The target is a RusA family crossover junction endodeoxyribonuclease from Streptococcus.

Target sequence: MKLTLNIEPKPQSRPRLAVVRGRASAYEKNDMRLWRRQCALLVRNQWKGKKHDAALKVKATFYIKPTKQLLNTKYKRPMLEAETIPVATLPDTDNYIKSLFDSISDAGCVWTDDGRVSEIWAKKVYSLNPRIEVEIEELHE

Starting nanobody, numbered sequentially along the chain: DVQLVESGGGLVQPGGSLRLSCAASESIFRANAMAWYRQGPGEQRELVAVIDSNGAIGYADSVKGRFTISRDNAKNMVYLLMSNLRPEDTAVYYCNRNAHNPWGQGTQVTVSS

The predicted pose of the binder on its target:
Amino acid sequence: MKLTLNIEPKPQSRPRLAVVRGRASAYEKNDMRLWRRQCALLVRNQWKGKKHDAALKVKATFYIKPTKQLLNTKYKRPMLEAETIPVATLPDTDNYIKSLFDSISDAGCVWTDDGRVSEIWAKKVYSLNPRIEVEIEELHE
Amino acid sequence: DVQLVESGGGLVQPGGSLRLSCAASESIFRANAMAWYRQGPGEQRELVAVIDSNGAIGYADSVKGRFTISRDNAKNMVYLLMSNLRPEDTAVYYCNRNAHNPWGQGTQVTVSS
């Protein structure tokens, strides 16, 4: 089954910020929590399949907002529009996978837990239309 | 230069209705999921409803069936129609994309008998 989540991809937050009046640290955690909840609600609303309890394959494409420099590079615009320019900078692709999988788990309707995922194919590319496309299918014997 | 402006809050009796509005700049609104959040006294901000750029909707369980989110992409507006309001819905309500800085000032909703 294929989902299109029209939400800007957000990578799992990694650093525990230095404790400077706690405010900055609490704020970043809140943004991550709210993003995962928001993504989970979109998944729950769109998912029409069964809750999987079998081994799974996941294909995920993270469509990342282009940098200002890329937006200003006219000769790359056709490739940007075709969504063929790979993202080869931080944040790491595994942080995007982590936040997506946590959101799918929180939705509660897709899989028993993410431990069912035996195969993952993922990429991140620049796009003028930031979103997540994810395809989930059972692996059959 | 207006980024996010929430409006439509007020004091209402239990069972009443309010309609919240959010004006967002195009840079915030373009191709983004938009959402309403709320924060009660001494509480963390929580997600109320989300609507993506294609109109797909999700609701928190506490408001499902009572609240309706909608958007007008031509006007860069998001709305929250709140019906059958309860005292526990008392909060400052915020709109945003993806829970990102900056936030607007919010609009206060108070449900009191």

Every structure and outcome here is computed, and no affinity has been measured.

The first design is D52V+N98L. The nanobody's Asp52, in CDR2, hydrogen-bonds to target Asn6, while Asn98, in CDR3, rests against target Glu8 and Trp35. The pair scores far below the starting sequence, which remains the baseline. The model cannot place this variant reliably. Losing the hydrogen bond or crowding position 98 could be responsible.

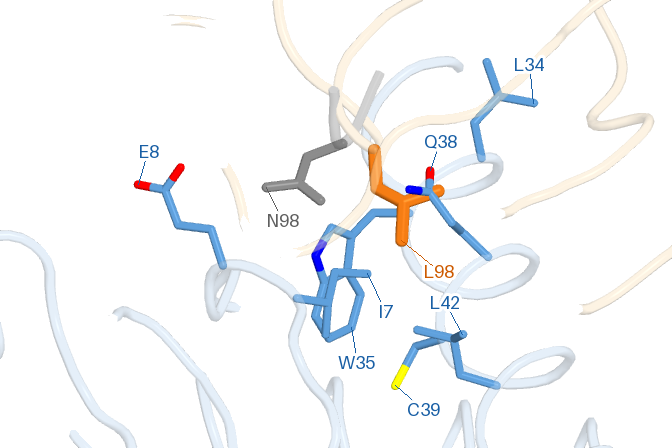
N98L overlaid on the baseline pose near target Glu8, Trp35 and Gln38, with the old side chain gray, the new one orange and target residues blue. In every panel, a dashed line is a polar contact in that particular model; a bond that most other predictions lack is treated as absent in the text.

D52Q+N98G+N101R alters the same positions, plus CDR3's Asn101, which has no lasting contact with the target. Predicted affinity rises, and this becomes the baseline. Gln52 keeps the bond to target Asn6 and reaches Gln46 and Leu42. The Gly98 backbone bonds to target Gln38, and Arg101 forms a salt bridge with target Asp31 and bonds to the Ala24 backbone. Longer polar side chains and a more compact residue at 98 may all contribute.

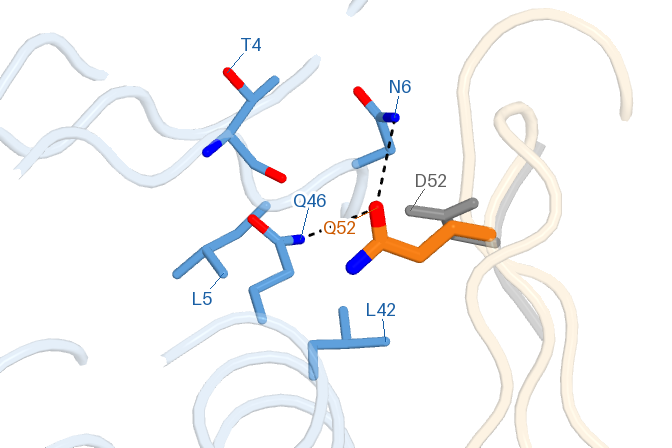
D52Q beside target Asn6, Leu42 and Gln46.

In A33L+H100S, CDR1's Ala33 starts with a backbone hydrogen bond to target Asn6. CDR3's His100 bonds to the backbone of target Glu8 and lies against Glu8 and Lys10. The design ranks much lower and is dropped. Leu33 reaches target Leu42, but Ser100 only grazes Glu8, and the nanobody's Gly98 and Ala99 lose contacts too. A loosened CDR3 is a plausible cause.

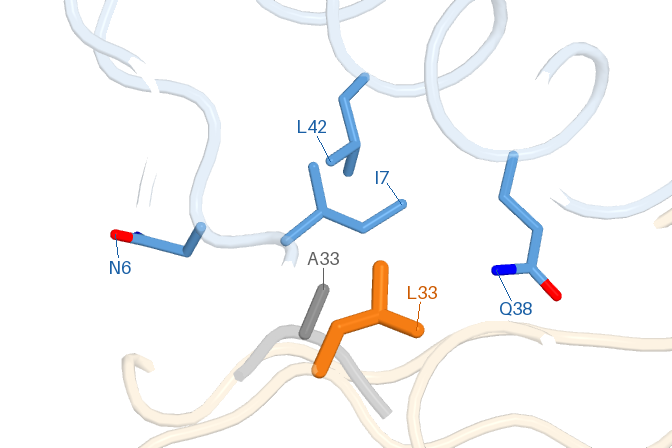
A33L among target Asn6, Ile7, Gln38 and Leu42.

A33L+V50F pairs the same leucine with a replacement of CDR2's Val50, which touches target Gln38, Leu41 and Leu42. By the model, this design is more likely to bind, and both replacements are kept. Leu33 meets target Ile7 and Leu42, and Phe50 also leans on Leu42. Larger nonpolar side chains may cover this hydrophobic patch better, although some backbone hydrogen bonds disappear. Since leucine is tolerated here, H100S becomes the likelier cause of the previous loss.

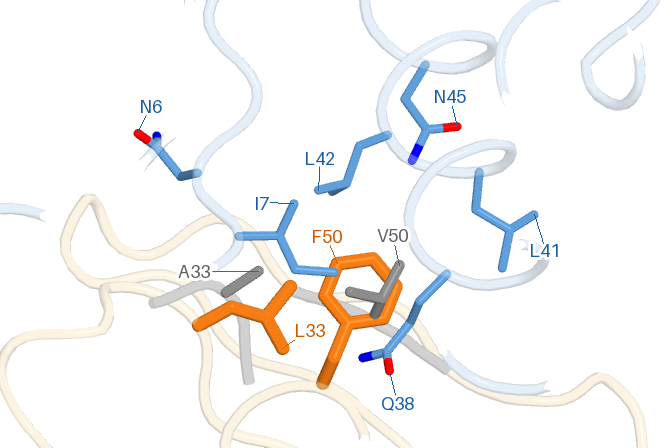
A33L and V50F near target Ile7, Gln38, Leu41 and Leu42.

Next comes N32L+G58L. Asn32, in CDR1, touches target Asn6 and hydrogen-bonds to Asn129 and the Pro130 backbone, whereas Gly58, in CDR2, has no regular partner. The combination is predicted to be helpful and becomes the baseline. Leu32 sits against target Pro130, and Leu58 against target Leu41. The added nonpolar contact seems to outweigh the lost hydrogen bonds, though neither leucine is tested alone.

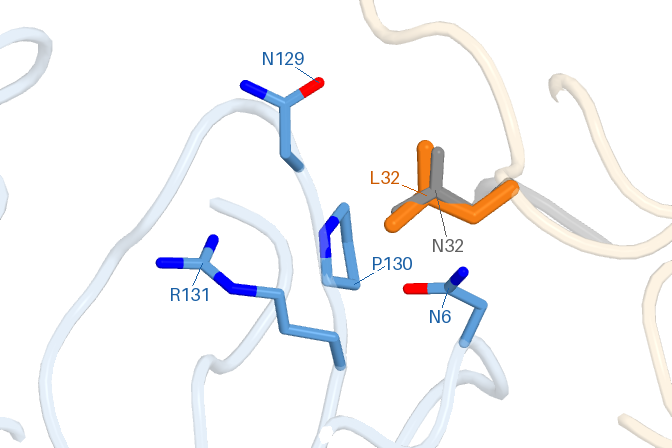
N32L beside target Asn6, Asn129 and Pro130.

N54T+G98Y changes CDR2's Asn54, which brushes target Asn6, and Gly98, now in light contact with target Trp35 and Gln38. Predicted affinity falls sharply, so the baseline stands. No dependable complex emerges. As with leucine earlier, a bulky residue at 98 may not fit against the target helix, but Thr54 could share the blame.

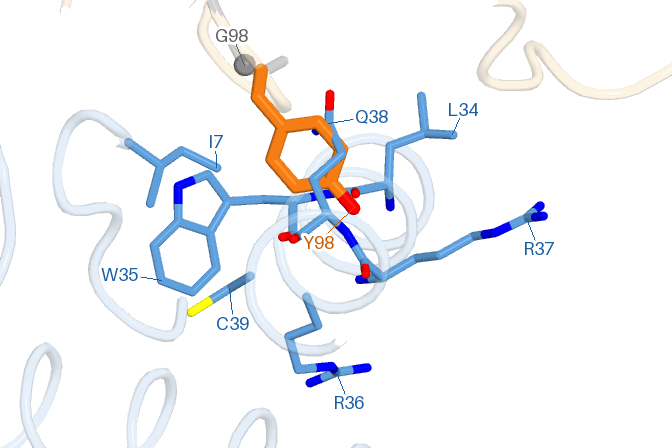
G98Y overlaid on the baseline pose near target Leu34, Trp35 and Gln38.

I28F+R30H+A35E makes its replacements in CDR1. Ile28 skims target Leu71, Ala35 skims target Gln38, and Arg30 no longer holds its starting bond to the target's Leu128 backbone. This design scores far below the baseline and is set aside. Its binding mode is uncertain, and the faint original contacts do not explain the loss. Placing a charge where a small alanine sat is one possible cost.

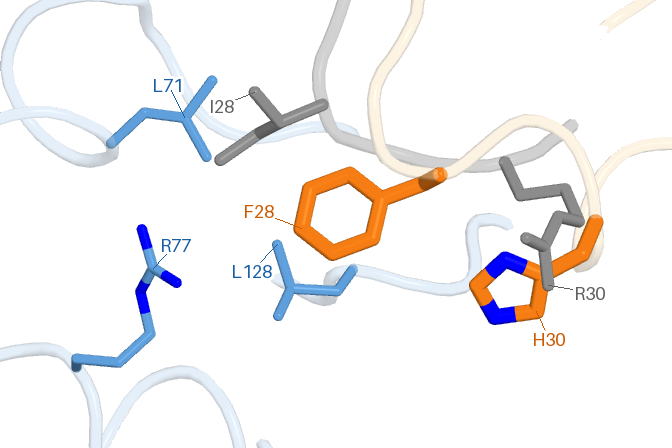
I28F and R30H overlaid on the baseline pose near target Leu71, Arg77 and Leu128.

F29M+G98D replaces CDR1's Phe29, which makes no consistent target contact, and Gly98 beside target Trp35 and Gln38. The pair is predicted to be very harmful and is discarded. Met29 finds no partner either. Asp98 touches target Ile7 and bonds to the Glu8 backbone, but brings its negative charge close to that of Glu8. The nanobody's Arg97 and Ala99 also lose contacts, suggesting that repulsion unsettles the loop.

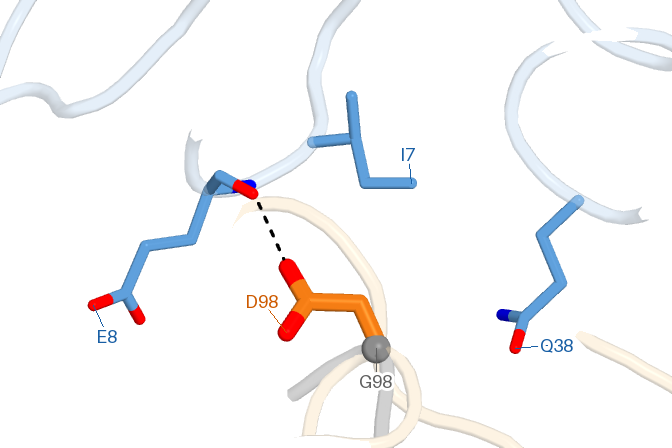
G98D beside target Ile7, Glu8 and Gln38.

R30G removes the side chain of Arg30, which has no stable partner on the target. The design ranks higher and becomes the baseline. Gly30 is likewise out of contact, and the gain seen elsewhere is framework Gln44 returning to target Arg33. The benefit belongs to this replacement, but the contacts do not clearly explain it. Glycine may let CDR1 adopt a more favorable shape.

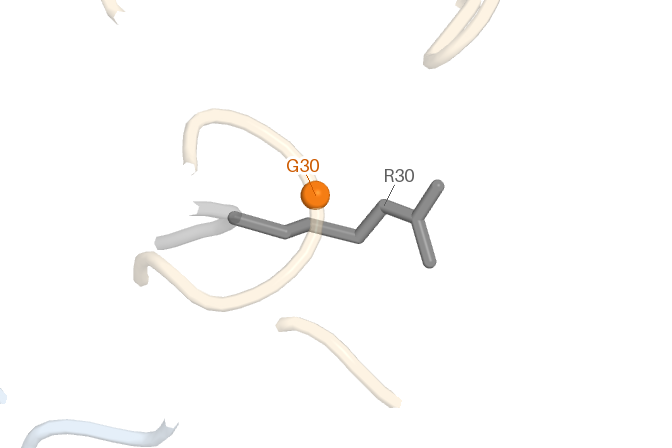
R30G, with no target residue close enough to draw.

F29A+F50V+H100G shrinks the side chains it changes. Phe29 is still out of contact, Phe50 now covers target Gln38, Leu41 and Leu42, and His100 holds target Glu8 and Lys10. The model considers the result far less likely to bind, leaving the baseline unchanged. It finds no trustworthy pose. Weakening the hydrophobic patch and the CDR3 contact together probably costs too much.

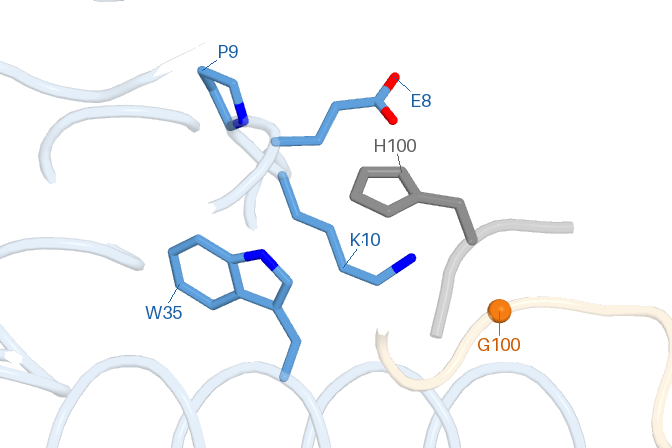
H100G near target Glu8, Pro9, Lys10 and Trp35.

L32V shortens the leucine resting on target Pro130. Predicted affinity falls, so leucine stays. Val32 still touches Pro130, but the nanobody's Ile28 loses that proline, and Gln52 loses its bond to target Asn6. The shorter, beta-branched valine may shift CDR1 and its neighbors even while preserving its own contact.

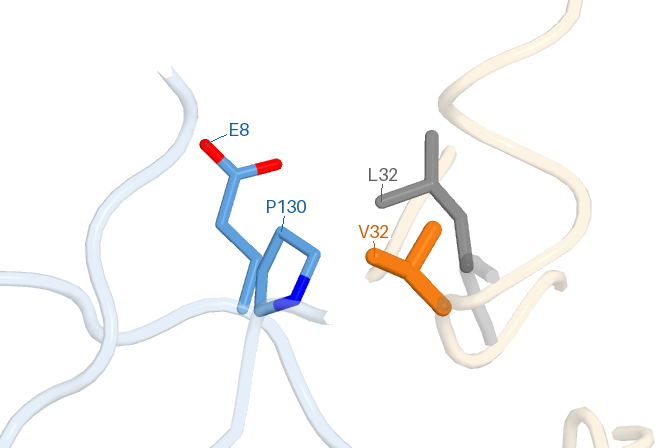
L32V beside target Glu8 and Pro130.

Q52D+H100L restores the original aspartate in place of Gln52, which bonds to target Asn6 and touches Leu42. It also replaces His100 at target Glu8 and Lys10. The design ranks lower and is not kept. Asp52 touches Asn6 without a hydrogen bond, and Leu100 retains the contacts with Glu8 and Lys10 but cannot supply the side-chain bond to the Glu8 backbone. Filling the space is apparently not enough at one or both sites.

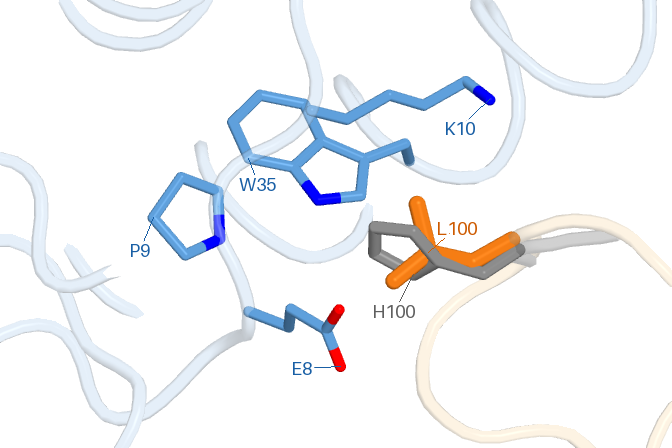
H100L near target Glu8, Pro9, Lys10 and Trp35.

L32W+A99N changes Leu32, on target Pro130, and CDR3's Ala99, which nestles against target Asp31, Leu34 and Trp35 while its backbone bonds to Lys10. It scores far below the baseline and is dropped. The model cannot settle on a complex. Both side chains grow, and either could be too large, particularly in the close surroundings of Ala99.

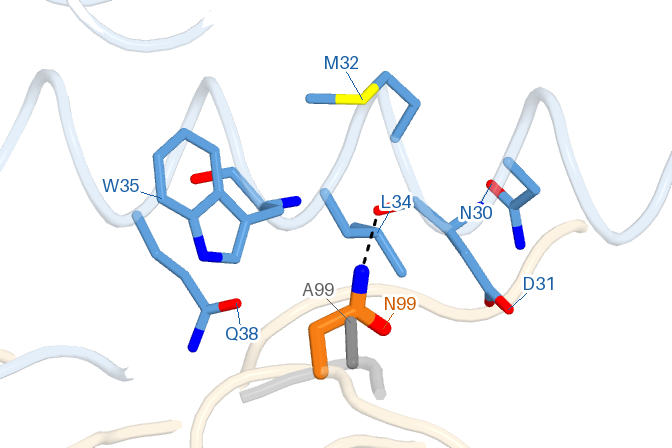
A99N among target Asp31, Leu34, Trp35 and Gln38.

In E26S+Q52Y+N54I, CDR1's Glu26 starts in a salt bridge with target Lys65, Gln52 contacts target Asn6 and Leu42, and Asn54 brushes Asn6. These replacements are predicted to be harmful together, and the baseline holds. Tyr52 keeps Leu42 but loses the bond to Asn6, while Ser26 and Ile54 have no lasting partners. CDR1 rearranges, with Phe29 meeting target Pro130 in place of Ile28 and Leu32. That exchange apparently fails to repay the lost polar interactions.

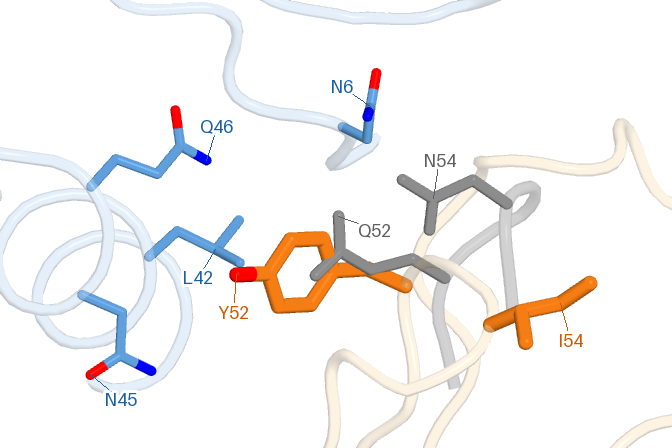
Q52Y and N54I near target Asn6, Leu42, Asn45 and Gln46.

E26Q+Q52Y+A99K neutralizes the partner of target Lys65, again replaces the glutamine bonded to target Asn6, and lengthens Ala99 beside target Asp31, Leu34 and Trp35. Predicted affinity falls steeply, and none is carried forward. No reliable pose is found. Tyr52 appeared in the milder loss just before, which casts suspicion on crowding by Lys99, though the other differences prevent a firm assignment.

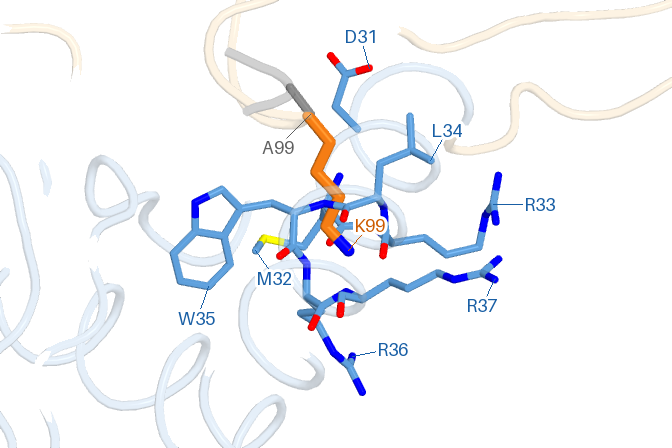
A99K overlaid on the baseline pose near target Asp31, Leu34 and Trp35.

A31I+H100S replaces CDR1's Ala31, lightly touching target Leu128, Asn129 and Pro130, and His100 at target Glu8 and Lys10. The design ranks far lower and is discarded. Neither new side chain holds a target contact. Leu32 gains neighbors, but Glu26 loses its salt bridge to target Lys65, and Ile28 loses Lys65 and Pro130. A displaced CDR1 and the missing histidine could both matter.

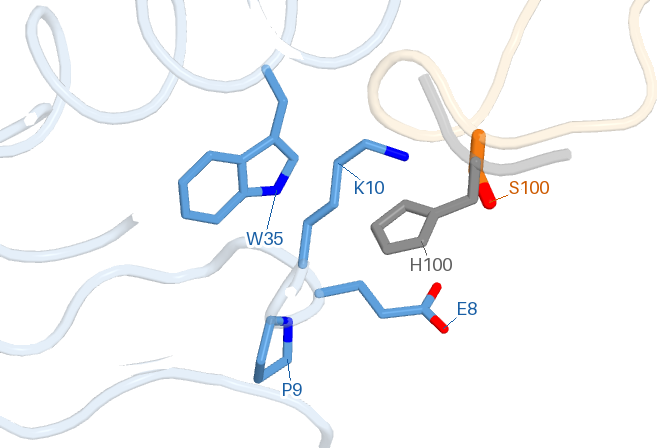
H100S near target Glu8, Pro9, Lys10 and Trp35.

The best design overall is therefore the baseline established by R30G. It carries R30G+N32L+A33L+V50F+D52Q+G58L+N98G+N101R, scores far above the starting nanobody and has a confidently predicted interface.

Final sequence: DVQLVESGGGLVQPGGSLRLSCAASESIFGALLMAWYRQGPGEQRELVAFIQSNGAILYADSVKGRFTISRDNAKNMVYLLMSNLRPEDTAVYYCNRGAHRPWGQGTQVTVSS

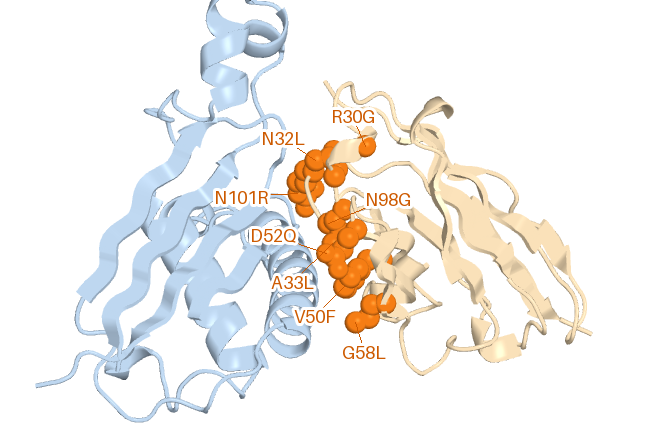
The final complex, with the target pale blue, the nanobody pale orange and the side chains that differ from the start as orange spheres.

For this target, the predictions favor nonpolar coverage supported by well-placed polar groups. The binder's Leu33, Phe50 and Leu58 cover target Ile7, Leu41 and Leu42, while Ile28 and Leu32 rest on target Pro130. Unchanged framework residues Tyr37, Arg45, Leu47 and Trp103 hold the target helix around Leu34 and Gln38. Position 52 does best with glutamine, which reaches both target Asn6 and Leu42. Opposite charges pair binder Glu26 with target Lys65, Glu46 with target Arg33 and Arg37, Arg97 with target Glu8, and Arg101 with target Asp31.

In CDR3, the predictions favor small residues at 98 and 99, followed by a histidine at 100 that can bond to the target's Glu8 backbone. They argue against bulk at 98 or 99, an acidic side chain near target Glu8, and giving up His100 or the salt bridge at 26, although all of this evidence comes from combined replacements. The preferences isolated by single replacements are leucine over valine at 32 and glycine over arginine at 30.